How does an antibody grip a site made largely of loops, where exposed hydrophobic side chains lie among charged groups and stretches of open backbone? It has to cover the greasy parts without stranding polar atoms away from water. That is the problem posed by a thioredoxin domain-containing protein from Ignicoccus, paired here with an antibody Fv. Every structure and binding outcome below comes from calculation, not experiment.

Target sequence: MITSYEEFEEKIKEGVSVVVFTAEWVPASKRLVEKLVEYLENFKVKVIEVDVAMAPRVMSEERVFIIPTVKVYLNGKVVITQEDTTGNVAVDAEHLRRALKEVMKRKGVPLR

Starting Fv: VH: EVQLVQSGAEVKKPGESLKISCKGSGYTFTNYLLGWVRQMPGEGLEWLGIIYPASSKAKYSPSFQGQVTISVDKSINTAYLHWSSLKASDTAMYFCARNSGPISPGRATFQWYDPWGQGTLVTVSS VL: EIQMTQSPSTLSASVGDRVTITCRASQSIRDFLAWYQQKPGKAPKLLIYKASTLQSGVPSRFSASGSGTEFTLTISGLQPDDFATYYCQQESLVGGAFGQGTKVEIK

Structure prediction before any mutation:
């Protein structure tokens, strides 16, 4: 589990990282991690959970104000921010999956 | 009416234990995070920690980690701030305060404190 | 992590004056800032949330503005009831830093 900003930066440094910001009192945020692992299993991406109570500096440095927030990083730079999740984790994960495909296609980044 | 009612003032000696209380009424106690704030004599407000009553899990300011324990008894809608061994430097006013909005299982946003308890004065002296 | 700095620490004013209190965040907090009023021996009272939204029941002579790192609270036409200490706080999920306070005193 990530606890420092330095650890976070290292984990998102290379490739495509799908980061889910979560909290224990928002159970849908935890389930969204699981659903994204499932929905993105065929893609060459890392699914990373950041629990904001355990890593508050990551929350502040990445300017996360809503739980859940999903941020997708390409080589350490944010390319997608999803703050408008519905709480239906299947719908939310599918929306993220579609956005990921669209954005990476435009950038010429393979997701296999 | 939403209210937080705290236990009365305490006069204690160094080394004694103490548990002060904050009872919530007029709302569903387990649906809101509850915070504790300290105010030392003549000084400003300091955030101590917060508790999620449904799970009884607490998080503390780094400055206060290990110095106090925050707990809850859900059956009586009451939160506690507990010292196992008081110091003279624990002399202060202590407030409980509720997050402004309820916990949503699907989504959470940043919150402020409303309402506040009336405060509990703790005096620790020889 | 985030530090909140208020200015001034103490302010002397007369009834009818316009007063402005400033709060600065060490890094951007968007509009996630609350203002509280506290009178001696009493609990803080919420005045403003989300940087500029007046809490129900707060007199319209109170107003606030700002975003990012700079925030102000203004009292237009100070009343006797307004002599108090004012605190800003970063709004947060798991607690937020308070400013050190601004005491508004009778001149």

HC and LC mark the antibody's heavy and light chains, each numbered sequentially. Every variant is compared with the parent sequence, the best design up to that point.

## HC R107K

What happens when lysine replaces an arginine in CDR-H3? HC R107K is predicted to be tolerated, with no gain. Both side chains rest against target I66, while a hydrogen bond moves from the backbone of target E83 to that of T85, apparently an even trade. Arginine stays.

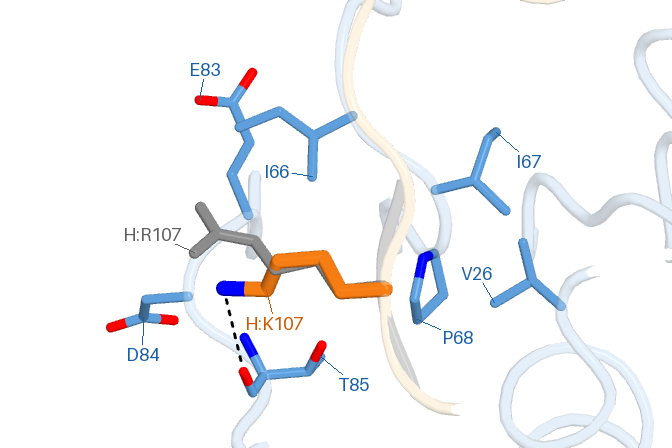
HC R107K, with the old side chain gray, the new one orange, and target residues including I66, E83 and T85 blue. In every panel, a dashed line is a polar contact in that particular model; a bond that most other predictions lack is treated as absent in the text.

## HC Y52F

Does the hydroxyl on this CDR-H2 tyrosine matter? HC Y52F leaves the modelled interface essentially unchanged. Either ring lies against target W25, suggesting that the hydroxyl adds little. The parent sequence keeps tyrosine.

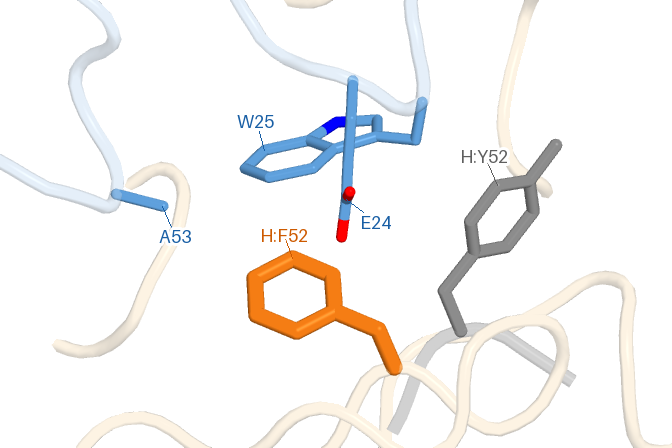
HC Y52F beside target E24, W25 and A53.

## HC R107Y

How does an aromatic ring fare in place of the CDR-H3 arginine? The calculation is indifferent to HC R107Y, which is set aside. Tyrosine gives up the contact with target I66 and the bond to E83, and only grazes V26, I67 and P68. The contacts do not explain why this costs so little.

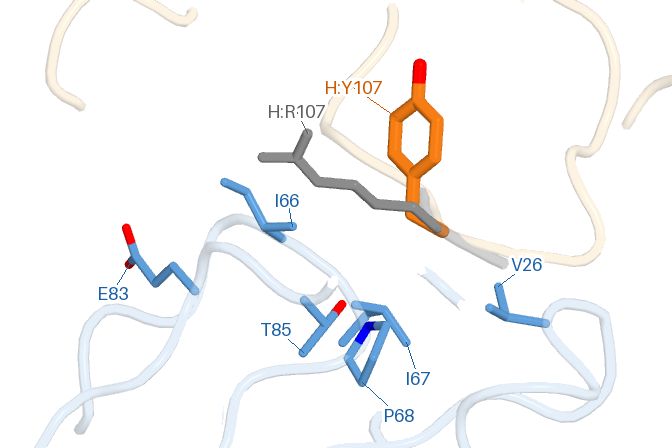
HC R107Y among target V26, I66, I67, P68 and E83.

## LC S28D

What does a negative charge do in CDR-L1? LC S28D is predicted to be neutral and is not kept. Serine brushes target R63, whereas aspartate brushes target F65 and forms no salt bridge. This position seems too peripheral to matter much.

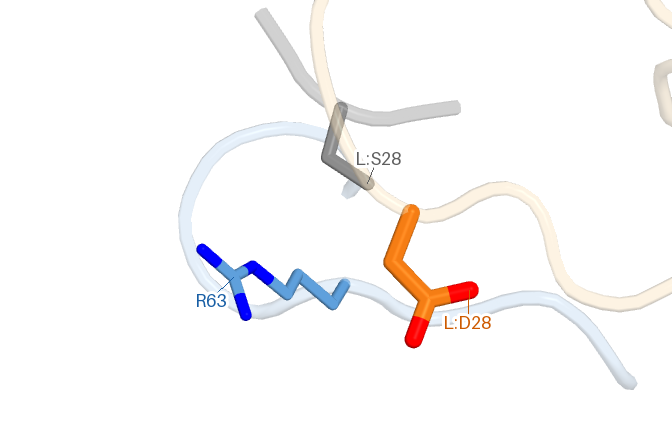
LC S28D near target R63.

## HC F110D

What if a small acid replaces the phenylalanine in CDR-H3? With HC F110D, the modelled interface holds level, so the parent sequence stands. Aspartate still meets target F65 and adds a hydrogen bond between their backbones. Elsewhere, LC V94 gains contact with target V52, while HC K59 leaves target A53 and LC L93 leaves target I67. These shifts may cancel.

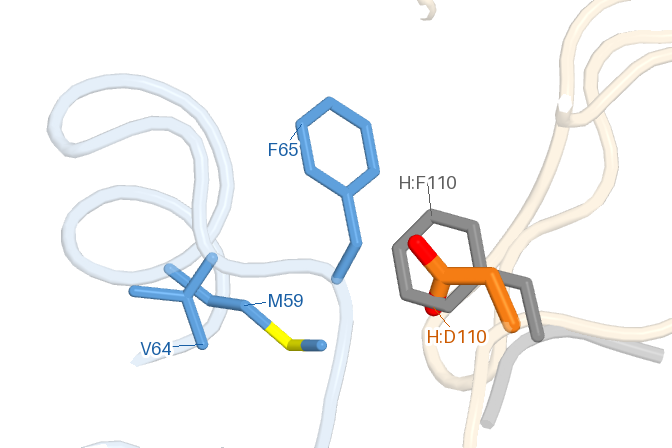
HC F110D with target M59, V64 and F65.

## LC F32Y

Does adding a hydroxyl to a CDR-L1 ring change anything? LC F32Y is neither favored nor disfavored by the calculation. Tyrosine sits against target F65 as phenylalanine does, so the shared ring probably supplies what counts. Phenylalanine remains.

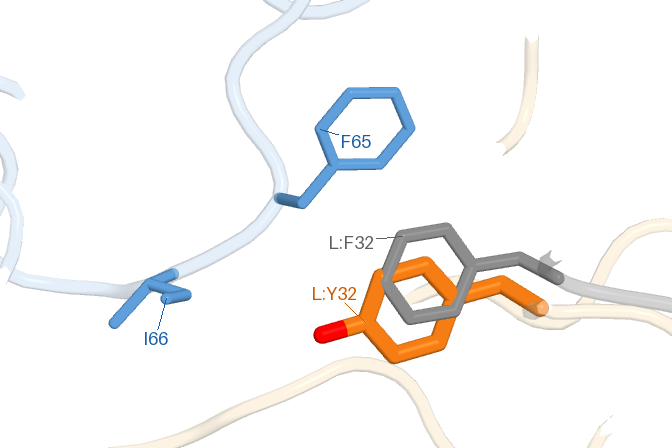
LC F32Y next to target F65 and I66.

## LC L93F

How does a larger hydrophobic residue fare in CDR-L3? LC L93F is predicted to be tolerated but no better, and is not carried forward. Leucine contacts target I67, and phenylalanine extends that reach to M59, F65 and I66. The chemistry suits this nonpolar patch, and the contacts leave the lack of benefit unexplained.

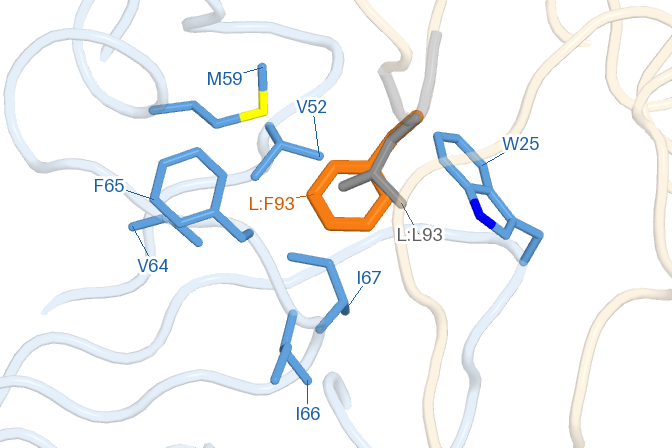
LC L93F among target residues including M59, F65, I66 and I67.

## HC F110E

What about glutamate, a longer acid, at HC position 110? The modelled interface is about as good with HC F110E as without it, and the parent sequence is retained. Like aspartate, glutamate keeps contact with target F65 and gains a backbone hydrogen bond to it. An aromatic ring appears optional here.

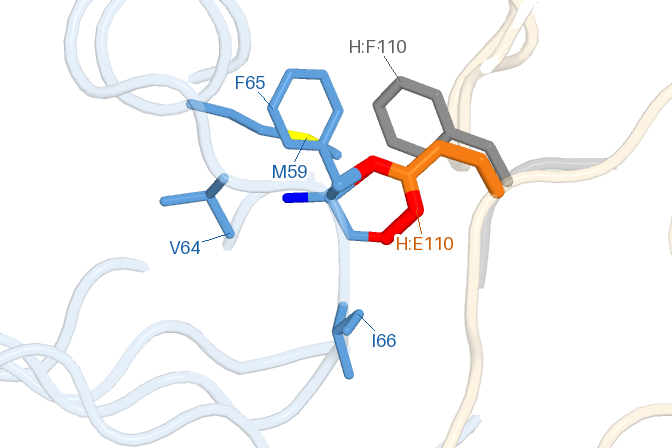
HC F110E with target M59, V64, F65 and I66.

## HC I103F

What follows from exchanging the branched isoleucine in CDR-H3 for a flat ring? HC I103F makes no appreciable difference to the prediction. Isoleucine leans on target W25, while phenylalanine finds no consistent partner, and the backbone bond between HC P105 and target A28 also disappears. Why these losses go unpenalized is unclear. Isoleucine stays.

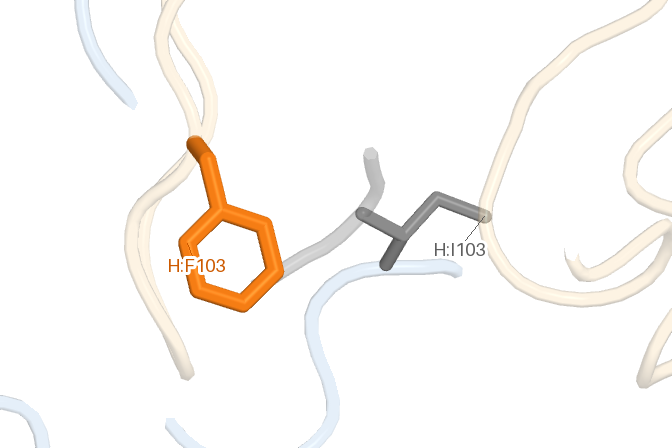
HC I103F, with the old binder overlaid on the new pose and no target residue close enough to draw.

## HC G106T

What happens when a CDR-H3 glycine acquires a side chain? The modelled interface improves with HC G106T, which enters the parent sequence. Glycine only skims target V26, A28, I67, P68 and G87, whereas threonine settles against A28 and G87. Its compact, branched side chain plausibly fills a small gap, and may also restrain the loop.

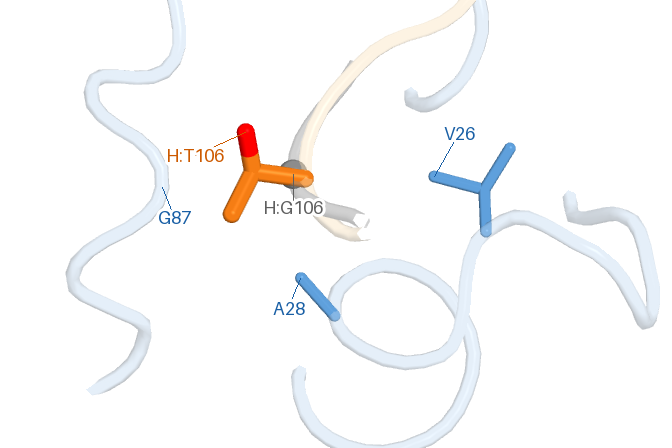
HC G106T beside target V26, A28 and G87.

## HC T109K

How does a long, positively charged residue fare further along CDR-H3? HC T109K is predicted to be neutral and is left behind. Threonine's hydrogen bond to the backbone of target F65 gives way to lysine's contact with target I66, and LC I2 now reaches target S60. The added packing may simply offset the lost bond.

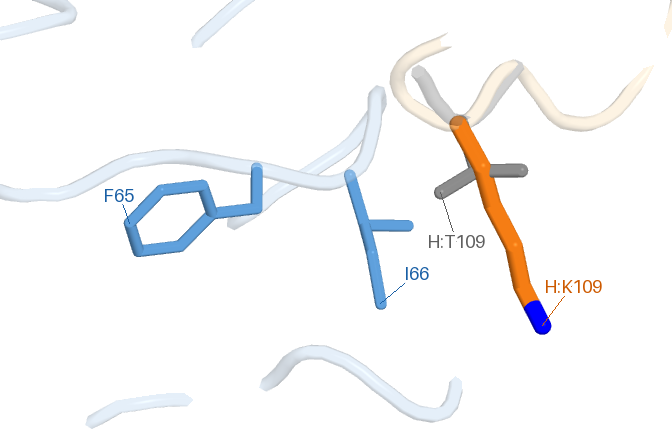
HC T109K near target F65 and I66.

## HC R107K beside threonine

Does lysine behave differently with HC T106 next door? Again the calculation shows no preference for HC R107K, and arginine remains. In this background arginine contacts target I66 without its earlier bond to E83. Lysine keeps that contact and bonds to the backbone of target T85, perhaps gaining little over a bond to water.

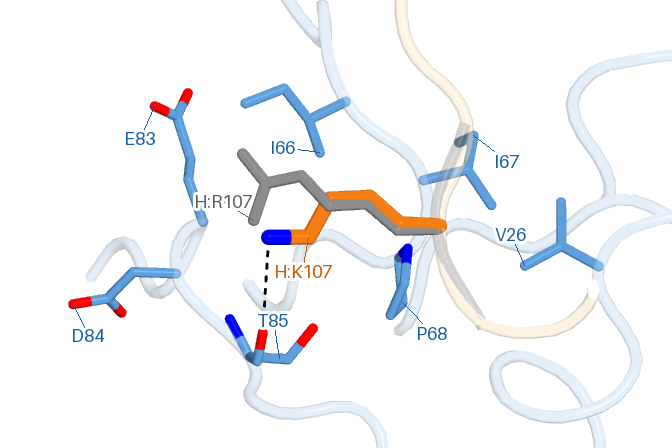
HC R107K with target residues including I66, E83, D84 and T85.

## HC T106Q

What if the new threonine becomes a longer polar residue? HC T106Q is predicted to be tolerated, without an advantage that would displace threonine. Glutamine holds on to target G87 but not A28, while HC P105 regains contact with target P27. Since both side chains reach G87, filling that space may matter more than their exact shape.

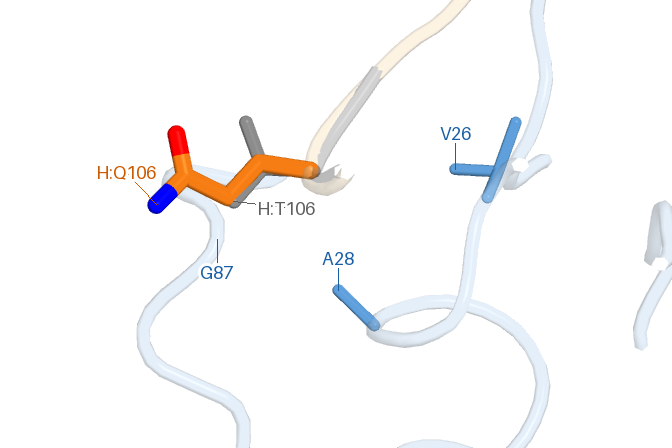
HC T106Q beside target V26, A28 and G87.

## HC F110W

How does a bigger ring fare at HC position 110? HC F110W leaves the modelled interface about level and is not adopted. Tryptophan maintains contact with target F65, adds the backbone bond seen with the acids, and hydrogen-bonds to the backbone of target V64. Neither bulk nor hydrogen bonding seems to be limiting here.

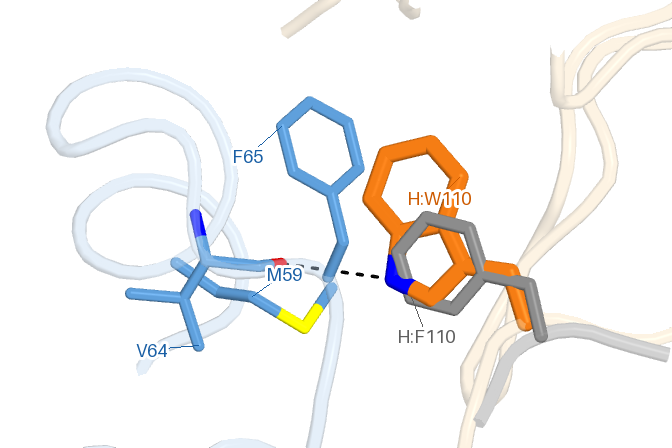
HC F110W with target M59, V64 and F65.

## HC L33F

What does an aromatic replacement do in CDR-H1? HC L33F is favored by the calculation and joins the parent sequence. Both leucine and phenylalanine lie against target W25, but a flat ring may fit the broad indole better. The predicted gain comes even though HC K57 loses its packing against target E24, as does HC K59 against target A53.

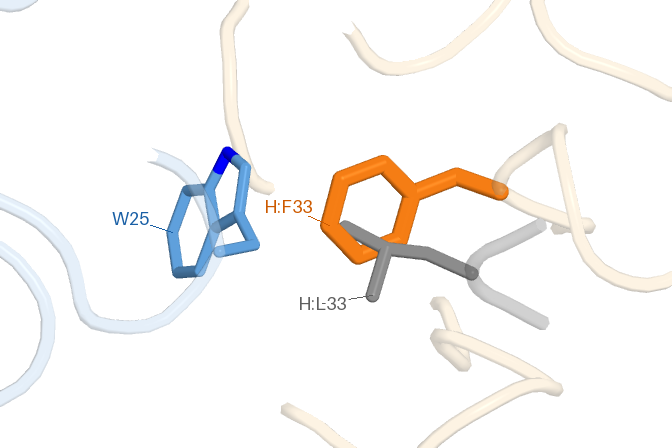
HC L33F next to target W25.

## HC F110P

What happens when proline occupies HC position 110? The modelled interface improves greatly with HC F110P, and the replacement is kept. Proline rests against target F65 just as phenylalanine does, so contacts alone do not explain the result.

Proline restricts its own backbone, and may hold CDR-H3 in a shape that suits the target. That would fit the neutral outcomes for aspartate, glutamate and tryptophan, which lack this constraint. Those variants preceded HC L33F, however, so the background could also contribute.

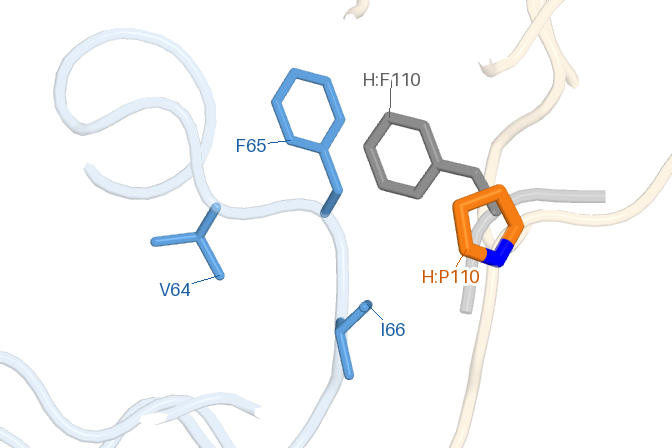
HC F110P beside target V64, F65 and I66.

## What the predictions favor

The best design carries HC G106T + HC L33F + HC F110P. Its interface is modelled with confidence and is predicted to be far better than the starting one.

Final Fv: VH: EVQLVQSGAEVKKPGESLKISCKGSGYTFTNYFLGWVRQMPGEGLEWLGIIYPASSKAKYSPSFQGQVTISVDKSINTAYLHWSSLKASDTAMYFCARNSGPISPTRATPQWYDPWGQGTLVTVSS VL: EIQMTQSPSTLSASVGDRVTITCRASQSIRDFLAWYQQKPGKAPKLLIYKASTLQSGVPSRFSASGSGTEFTLTISGLQPDDFATYYCQQESLVGGAFGQGTKVEIK

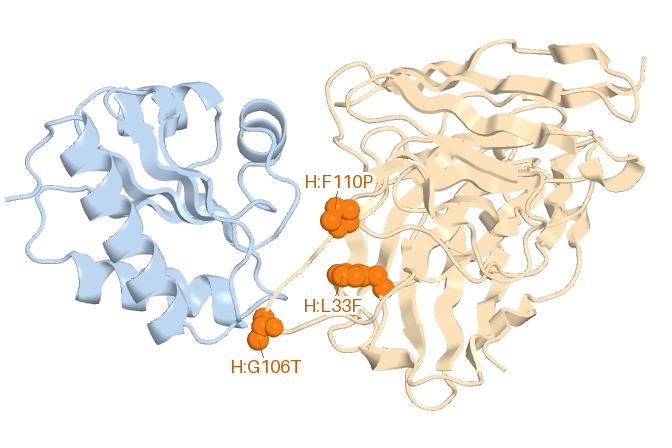
The whole final complex, with the target pale blue, the binder pale orange, and the side chains of HC L33F + HC G106T + HC F110P as orange spheres.

The predictions favor nonpolar cover for the target's exposed rings. Target W25 is surrounded by HC F33, Y52 and I103 together with LC V94, and phenylalanine is preferred over leucine at HC 33. Target F65 meets HC P110, LC R30 and LC F32, while LC L93 covers nearby target M59 and I67. Either phenylalanine or tyrosine serves at HC 52 and LC 32.

In CDR-H3, the calculation favors proline at HC 110 and a side chain such as threonine or glutamine at HC 106, against target G87. The loop is also secured through its backbone, with HC P105 bonded to target A28 and HC A108 to target I67. Basic residues complement the target's acids in the final model: HC K57 pairs with E24, LC R30 with E83 and HC R107 with D84, although the charge at HC 107 appears dispensable in the starting background.

No replacement tried is predicted to be damaging, so the main things to avoid are missed opportunities: leaving glycine at HC 106, or relying on bulk or charge at HC 110. Larger rings at LC 93 and HC 103 bring no predicted benefit, and neither do extra hydrogen bonds on their own. The predictions appear to reward a close local fit and a suitably constrained loop.